The surface this binder came to cover was a patch of β-strands and adjoining loops on a bacterial DUF3277 family protein, where hydrophobic side chains lay among polar and charged ones. The binder was a 68-residue miniprotein with two helices. All structures and outcomes here were computed, so every verdict on binding is a prediction from a modeled interface, not a measurement.

Target sequence: MGQVKTYNAKEVTIACGSHLVTGLADDSFVSMESGGDGITYKYGCDGEIARAVSPNNTLLIKVTLLQTSDSNSFFQKQHNIDMSPGGDGTFPIMVKDMRGGLLAQADQAWVTKPATRVRGKESNNNEWEIQTGEATMEE

Starting binder: SPSLLEKHKAYNIELLEEIIRDTEKLIKEMEENGDDEADTEDQKRGYENFRKFVKELKALRKELEKNQ

Folding the sequences together gives this model.
């Protein structure tokens, strides 16, 4: 059973690798959903790693960007790398609130799919979905 | 990103410093838990990824400071 936390976009700062996310849409929210009862799937050559059920160990993060944000290019590039044979488009992610508190962090995160167009107040925006591996989320 | 490098606001540097500090705190906690010498690939990978992360953030900070 997962928990969903939402933050006004102006209340958070997001770092993805060496990229600071900019251009979050003013009328949007950053949402972070923990995996709850999700199954973490791992496989090793000698069988020492098996499928495990690991509550709250992964996050699904959604952000909505203005079309003009340079972060759209970053997320699209990382997704393209991840879709390439042998590519590794993963990046570490850290989410902080506007007062400097750490909200979430993971050593691996990736863009799951190309952006979804979302209607904004005066323009269309891009919604990006970022899945993490093992992560922590502060309460 | 070239547009990120062209934005030289003191506010962005201050945020970057906070992210660096929190990342270094995390790395130190991982070292105290033994993750830097862990036998599992997940713990070792996580430790190495956060060390790479902080190095990249510090390089970005240095670039932003040169362009002020």
């Amino acid at each position: 059973m997962g928990q969903v936390k939402t933050y006004n976009a102006k209340e958070v700062t997001i770092a993805c690798g060496s990229h600071l996310v900019t251009g979050l849409a003013d009328d949007s929210f950053v949402s972070m959903e923990s995996g709850g009862d999700g199954i973490t799937y791992k496989y090793g050559c000698d069988g020492e790693i098996a499928r495990a059920v690991s509550p709250n160990n992964t996050l699904l993060i959604k952000v909505t960007l203005l079309q003009t944000s340079d972060s759209n290019s970053f997320f699209q590039k990382q997704h393209n790398i991840d879709m390439s044979p042998g590519g590794d488009g993963t990046f570490p992610i850290m989410v902080k609130d506007m007062r400097g508190g750490l909200l979430a962090q993971a050593d691996q995160a990736w863009v799951t799919k190309p952006a979804t167009r979302v209607r904004g107040k005066e323009s269309n925006n891009n919604e990006w979905e970022i899945q993490t591996g093992e992560a922590t989320m502060e309460e | 990103s070239p547009s990120l490098l062209e934005k030289h606001k003191a506010y962005n540097i201050e945020l970057l410093e906070e992210i660096i500090r929190d990342t270094e705190k995390l790395i130190k906690e991982m070292e105290e838990n033994g993750d830097d010498e862990a036998d599992t690939e997940d713990q070792k990978r996580g430790y190495e990824n956060f060390r790479k992360f902080v190095k990249e953030l510090k390089a970005l900070r240095k670039e932003l400071e040169k362009n002020q």

The starting binder, which had no reliable placement on the target, served as the first working design. Each new design was made from the working design and compared with it.

## Design 1: L4T/N49Y

L4T/N49Y gave a predicted loss. It put a β-branched threonine early in helix 1 and replaced a small amide in helix 2 with an aromatic ring. Neither binder could be placed with confidence, so contacts could not explain the result, and the starting sequence stayed.

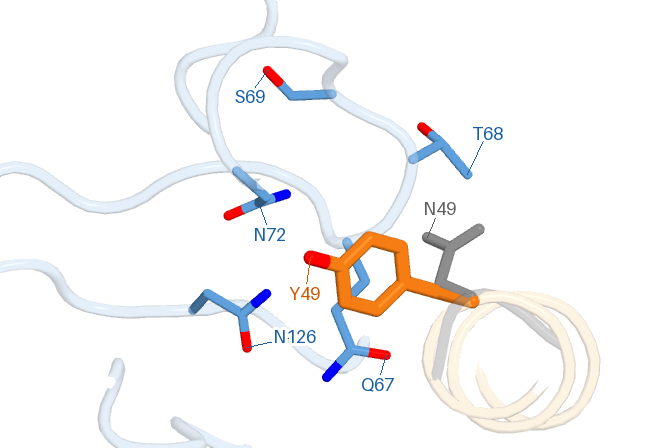
N49Y near target Gln67, Thr68 and Asn72, with the old binder laid onto the new pose (old side chain gray, new one orange, target residues blue). These views use one predicted model apiece and draw its polar contacts as dashes; a bond that most other predictions lack is treated as absent in the text.

## Design 2: N12Q/G46A

N12Q/G46A produced a large predicted gain and became the working design. The binder now had a defined position, with Ala46 in helix 2 against target Asp107 and Gln12 in helix 1 grazing target Leu20 and Thr22. Alanine favors a helix much more than glycine does, so it may have steadied helix 2 while adding a little contact surface. Neither mutation was tested alone.

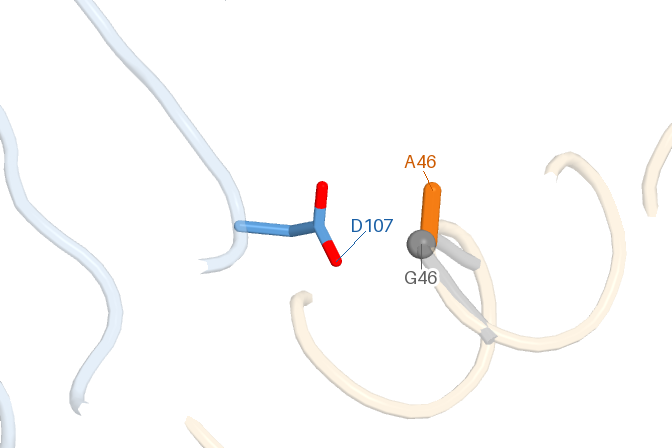
G46A beside target Asp107.

## Design 3: L16I/L26M/R45K/F50H

With L16I/L26M/R45K/F50H came a large predicted loss. In the working design, binder Leu16 rested on target Leu20, Leu26 on target Gln105, and Phe50 on target Ala106 and Asp107. Binder Arg45 made a salt bridge to target Asp107 and a hydrogen bond to target Gln108. The variant had no dependable pose. Similar-looking residues may have fitted poorly: lysine, for example, keeps arginine's charge but lacks its broad hydrogen-bonding group.

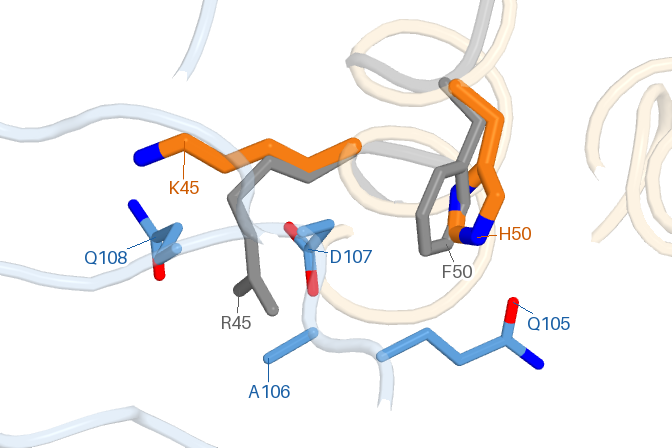
F50H and R45K laid onto the earlier pose, with target Gln105, Ala106, Asp107 and Gln108.

## Design 4: L4P/I19H

L4P/I19H brought a large predicted gain, and both mutations were carried forward. In helix 1, Ile19 had touched target Ala15 and Met94. Histidine kept those contacts, reached target Thr13, Ile14 and Lys96, and hydrogen-bonded to Thr13. Binder Gln12 and Leu15 also settled against target Leu20, and binder Asp22 against target Lys96.

A ring that can both pack and hydrogen-bond plausibly suited this partly polar strand surface. Position 4 had no lasting target contact before or after, although proline near the helix start could have contributed indirectly.

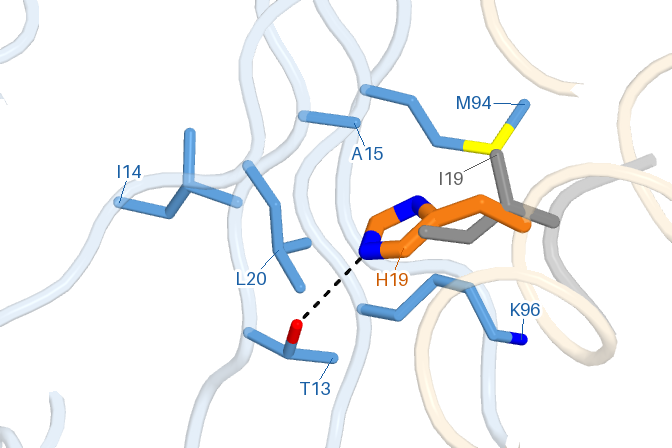
I19H among target Thr13, Ile14, Ala15, Met94 and Lys96.

## Design 5: E17D/R21E/T40S/Q43K

E17D/R21E/T40S/Q43K yielded a predicted gain and took over as the working design. Positions 17 and 21 lay in helix 1, 40 in the loop and 43 in helix 2. None engaged the target steadily in either version, so the contacts left this gain unexplained.

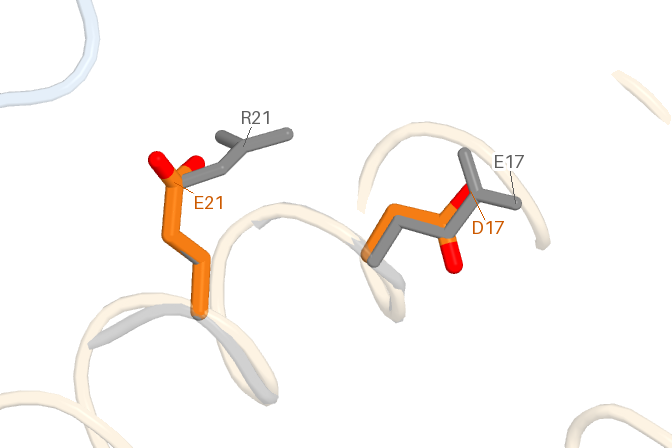
R21E and E17D, with no target residue near enough to draw.

## Design 6: F50L/L60W

A large predicted loss followed F50L/L60W. In helix 2, Phe50 had lain against target Ala106 and Asp107, and Leu60 against the target's own His19. The variant sat in a different pose, with Leu50 on target Thr68 and Trp60 among target Cys45, His79, Asn80 and Met83. Shrinking one side chain and enlarging the other may have spoiled the original fit, and the new contacts apparently did not compensate.

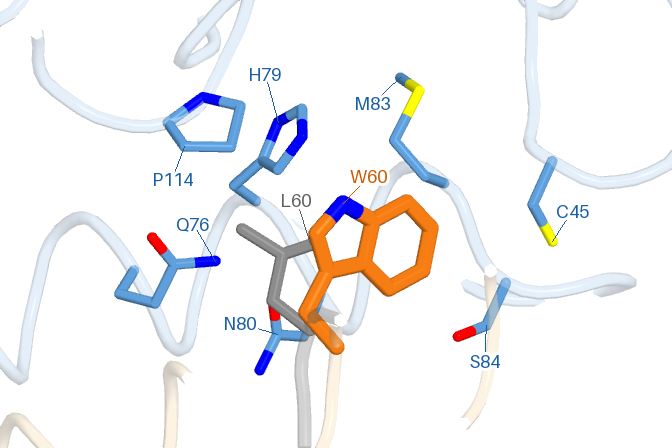
L60W near target Cys45, His79, Asn80 and Met83, with the old binder laid onto the new pose.

## Design 7: H19L/L26S/R45A/N49Y

H19L/L26S/R45A/N49Y led to a large predicted loss, and the binder's position became uncertain. Binder Asn49 had hydrogen-bonded to target Asp107, including its backbone, beside the Arg45 salt bridge. Both residues were replaced, along with His19, the partner of target Thr13, and Leu26, which had covered target Gln105. Removing polar anchors from both helices was a likely cause.

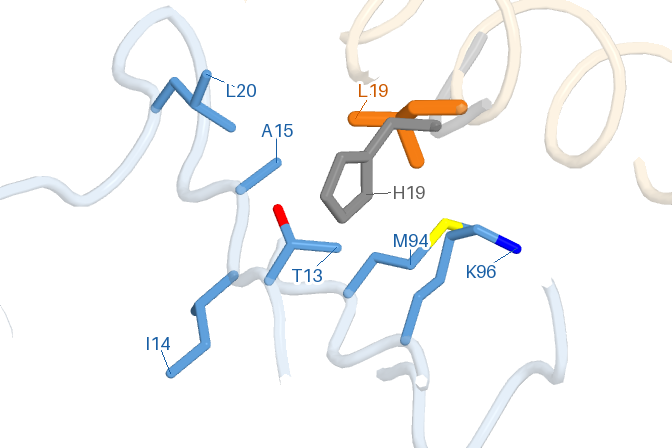
H19L laid onto the earlier pose, with target Thr13, Ala15, Met94 and Lys96.

## Design 8: Q12V/R45H

The result of Q12V/R45H was a large predicted loss, with no trustworthy placement. Binder Gln12 had leaned on target Leu20, while Arg45 had engaged target Asp107 and Gln108. Histidine is shorter than arginine and mostly neutral, making it a poor salt-bridge partner, and valine is less suited to a helix than glutamine. Either could have mattered.

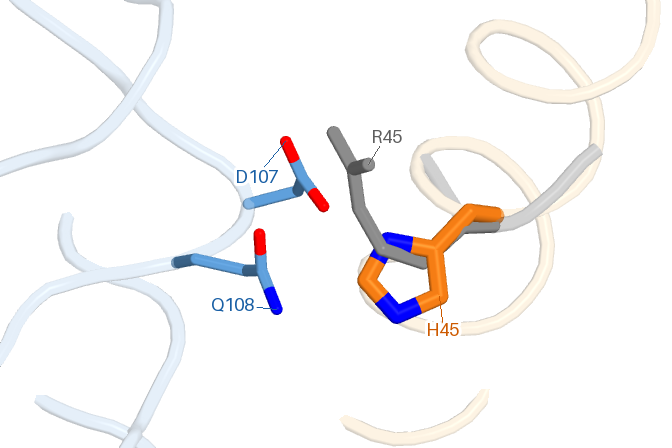
R45H laid onto the earlier pose, beside target Asp107 and Gln108.

## Design 9: L5E/L15T/H19L/E56A

L5E/L15T/H19L/E56A showed a large predicted loss. Binder Leu15 had spanned target Thr13, Leu20 and Met98, whereas threonine reached only Thr13. Leu19 still met target Ala15, Met94 and Lys96 but could not make histidine's hydrogen bond. Ala56 kept target Ser18 and lost Gly17, while position 5 stayed off the interface. Binder Asp22 and Leu60 also lost their packing against target Lys96 and His19, respectively, suggesting a general loosening.

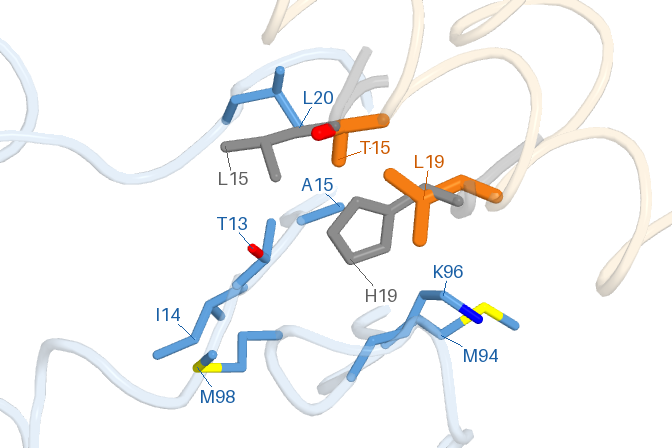
H19L and L15T with target Thr13, Ala15, Leu20, Met94, Lys96 and Met98.

## Design 10: Y11W/L16V/F50E/L60R

For Y11W/L16V/F50E/L60R, the predicted loss was large, and no convincing pose emerged. Binder Tyr11 had only brushed target Met98, but Leu16, Phe50 and Leu60 had all supplied nonpolar packing. Glutamate at 50 would have put a negative charge beside target Asp107, a plausible source of repulsion. The shorter valine by target Leu20 and the charged arginine by target His19 could also have hurt.

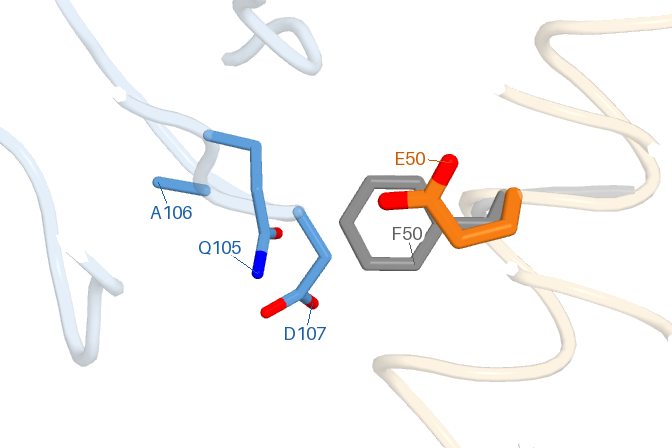
F50E laid onto the earlier pose, near target Gln105, Ala106 and Asp107.

## Design 11: L15N/D22A

L15N/D22A resulted in a large predicted loss. Like threonine before it, Asn15 kept target Thr13 but lost Leu20 and Met98, which suggested that this spot needed a longer hydrophobic side chain. Ala22 still touched target Met94 and Lys96 but lacked aspartate's salt bridge to the lysine. Packing also lapsed between binder Gln12 and target Leu20, binder His19 and target Thr13, and binder Leu60 and target His19.

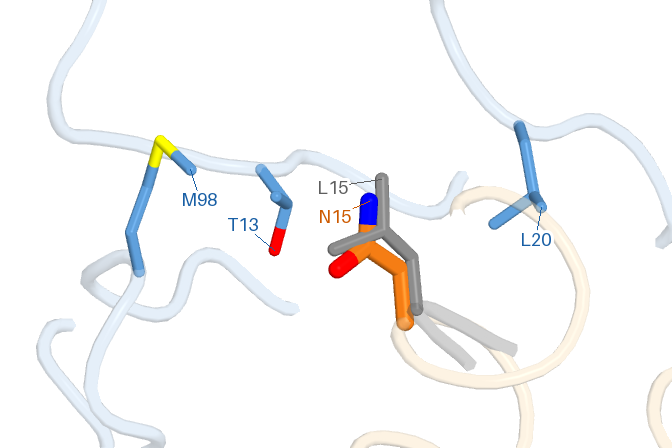
L15N with target Thr13, Leu20 and Met98.

## Design 12: E18N/R45H

Combining E18N/R45H gave a large predicted loss. Binder Glu18 had lain along target Lys96, which the shorter, neutral asparagine scarcely reached. His45 retained a hydrogen bond to target Gln108 but no salt bridge to Asp107. Farther along helix 2, Phe53 lost target Ile93 and Leu60 lost target His19. Each mutation removed a charge complementary to the target, which may explain the outcome.

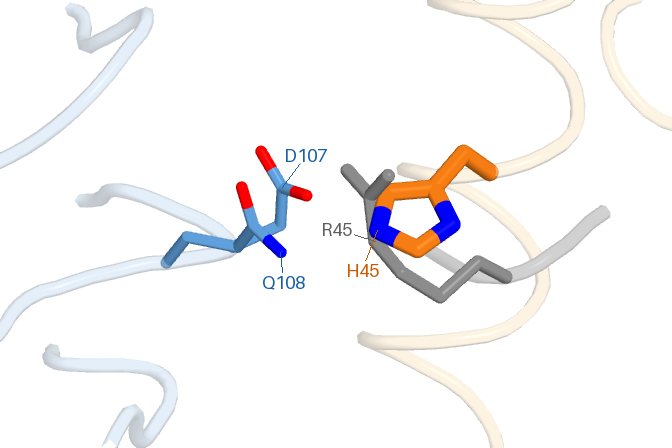
R45H beside target Asp107 and Gln108.

## Design 13: S1G/Q12N/H19I/A46G

S1G/Q12N/H19I/A46G incurred a large predicted loss and could not be placed reliably. Ser1 had made no steady target contact. The other mutations restored starting residues at positions that had faced target Leu20, the strand around Thr13, and Asp107. This supported the value of binder Gln12, His19 and Ala46 as a group without separating their contributions.

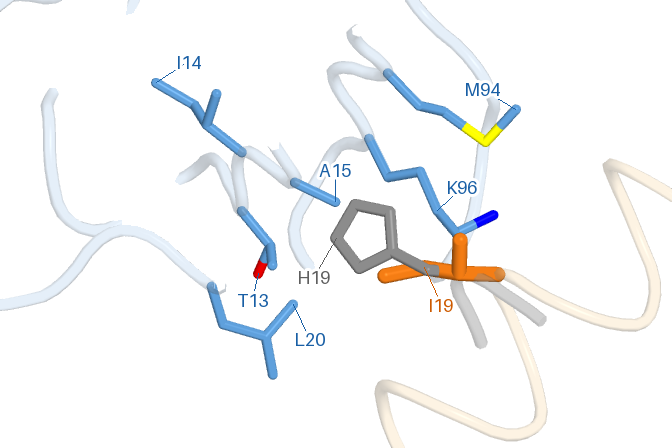
H19I with target Thr13, Ile14, Ala15, Met94 and Lys96.

## Design 14: T23W/N49H

A large predicted loss accompanied T23W/N49H, leaving the pose unresolved. Binder Thr23 had just skimmed target Met94, and there may have been no room for tryptophan. Histidine at 49 can form hydrogen bonds, but perhaps not with the geometry asparagine had offered target Asp107.

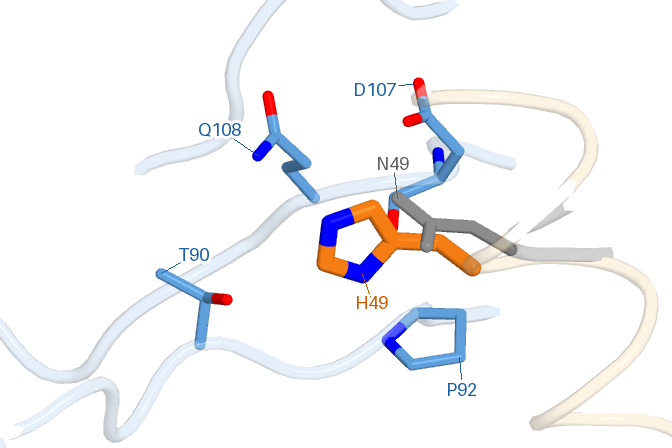
N49H laid onto the earlier pose, near target Thr90, Pro92, Asp107 and Gln108.

## Design 15: L15A/H19F/K55E/E56Q

L15A/H19F/K55E/E56Q came out as a predicted loss. Phe19 covered the same target residues as histidine and added Leu20, but lacked the hydrogen bond to Thr13. Ala15 no longer held the target, and binder Asp22 stopped packing against target Lys96. Gln56 preserved the contacts with target Gly17 and Ser18, and position 55 stayed uninvolved. The loss was milder than in other designs that replaced His19, possibly because a flat ring kept much of the fit.

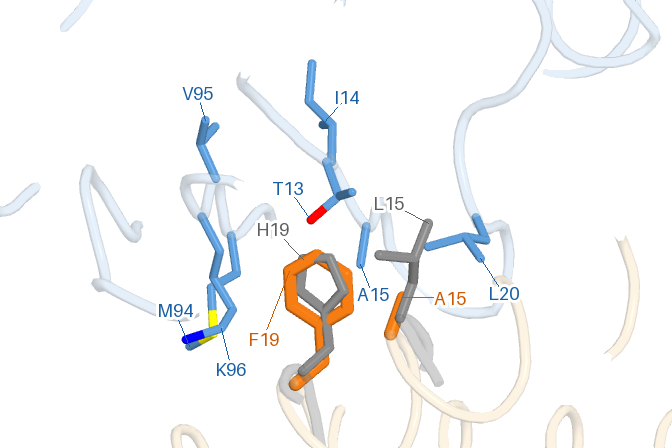
H19F and L15A among target Thr13, Ala15, Leu20, Met94 and Lys96.

## Design 16: Y11K/A46G/F53A/E56Y

With Y11K/A46G/F53A/E56Y, there was a large predicted loss and no settled pose. Binder Phe53 had nestled among target Ala15, Gly17, Pro92, Ile93 and Met94, a largely nonpolar patch that alanine probably could not fill. The design also returned flexible glycine to helix 2, put a bulky ring by target Gly17 and Ser18, and changed a marginal contact with target Met98, so F53A could not take sole blame.

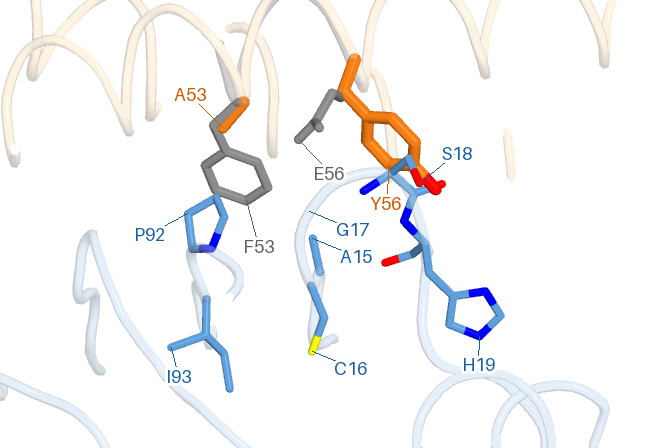
F53A and E56Y laid onto the earlier pose, with target Ala15, Gly17, Ser18, Pro92 and Ile93.

## Design 17: E18H/E56K

E18H/E56K registered a large predicted loss, and the binder shifted. His18 lost glutamate's contact with target Lys96, while Lys56 left target Gly17 and Ser18 and only grazed Leu102. Binder Phe53 and Leu60 came away from target Ile93 and His19, respectively. As in design 12, removing the acid beside target Lys96 may have contributed, though the charge reversal at 56 was another candidate.

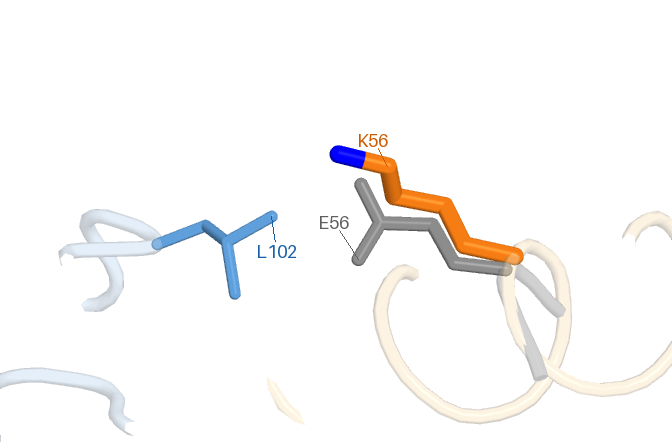
E56K near target Leu102, with the old binder laid onto the new pose.

## The overall best and what the target favored

Design 5 remained the working design and was the best overall, a large predicted gain over the start. It carried L4P/N12Q/E17D/I19H/R21E/T40S/Q43K/G46A.

Final binder: SPSPLEKHKAYQIELLDEHIEDTEKLIKEMEENGDDEADSEDKKRAYENFRKFVKELKALRKELEKNQ

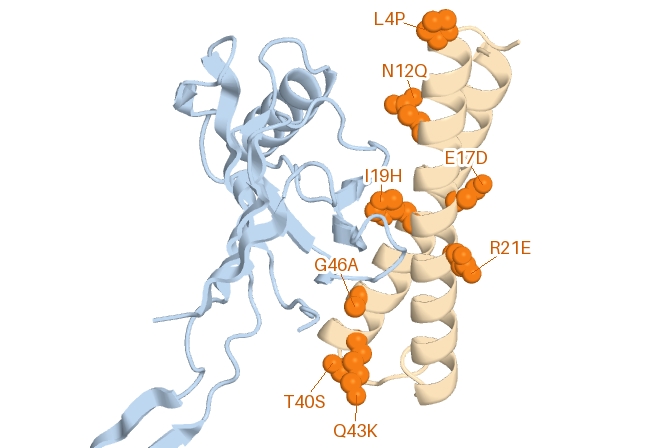
The whole final complex, with the target pale blue, the binder pale orange and side chains that differ from the start as orange spheres.

Because mutations always came in groups, the preferences at single positions are inferences. On helix 1, the predictions favored histidine at 19, packing across the target strands and hydrogen-bonding to target Thr13. Around it they favored Gln12, Leu15 and Leu16 over target Leu20, acidic side chains at 18 and 22 beside target Lys96, and Leu26 against target Gln105.

On helix 2, they favored surrounding target Asp107 with arginine at 45 for the salt bridge, helix-forming alanine at 46, asparagine at 49 for hydrogen bonds and phenylalanine at 50 for packing. Binder Phe53 covered the nonpolar patch around target Ile93, while Glu56 and Leu60 lay on the target loop from Gly17 to His19.

The predictions disfavored designs that removed the charged partners of target Lys96 and Asp107, shortened the hydrophobic side chains at 15, 50 or 53, returned glycine to 46, or put rings at 23 or 49. At 19, they favored a side chain able to both pack and hydrogen-bond over one that was only hydrophobic.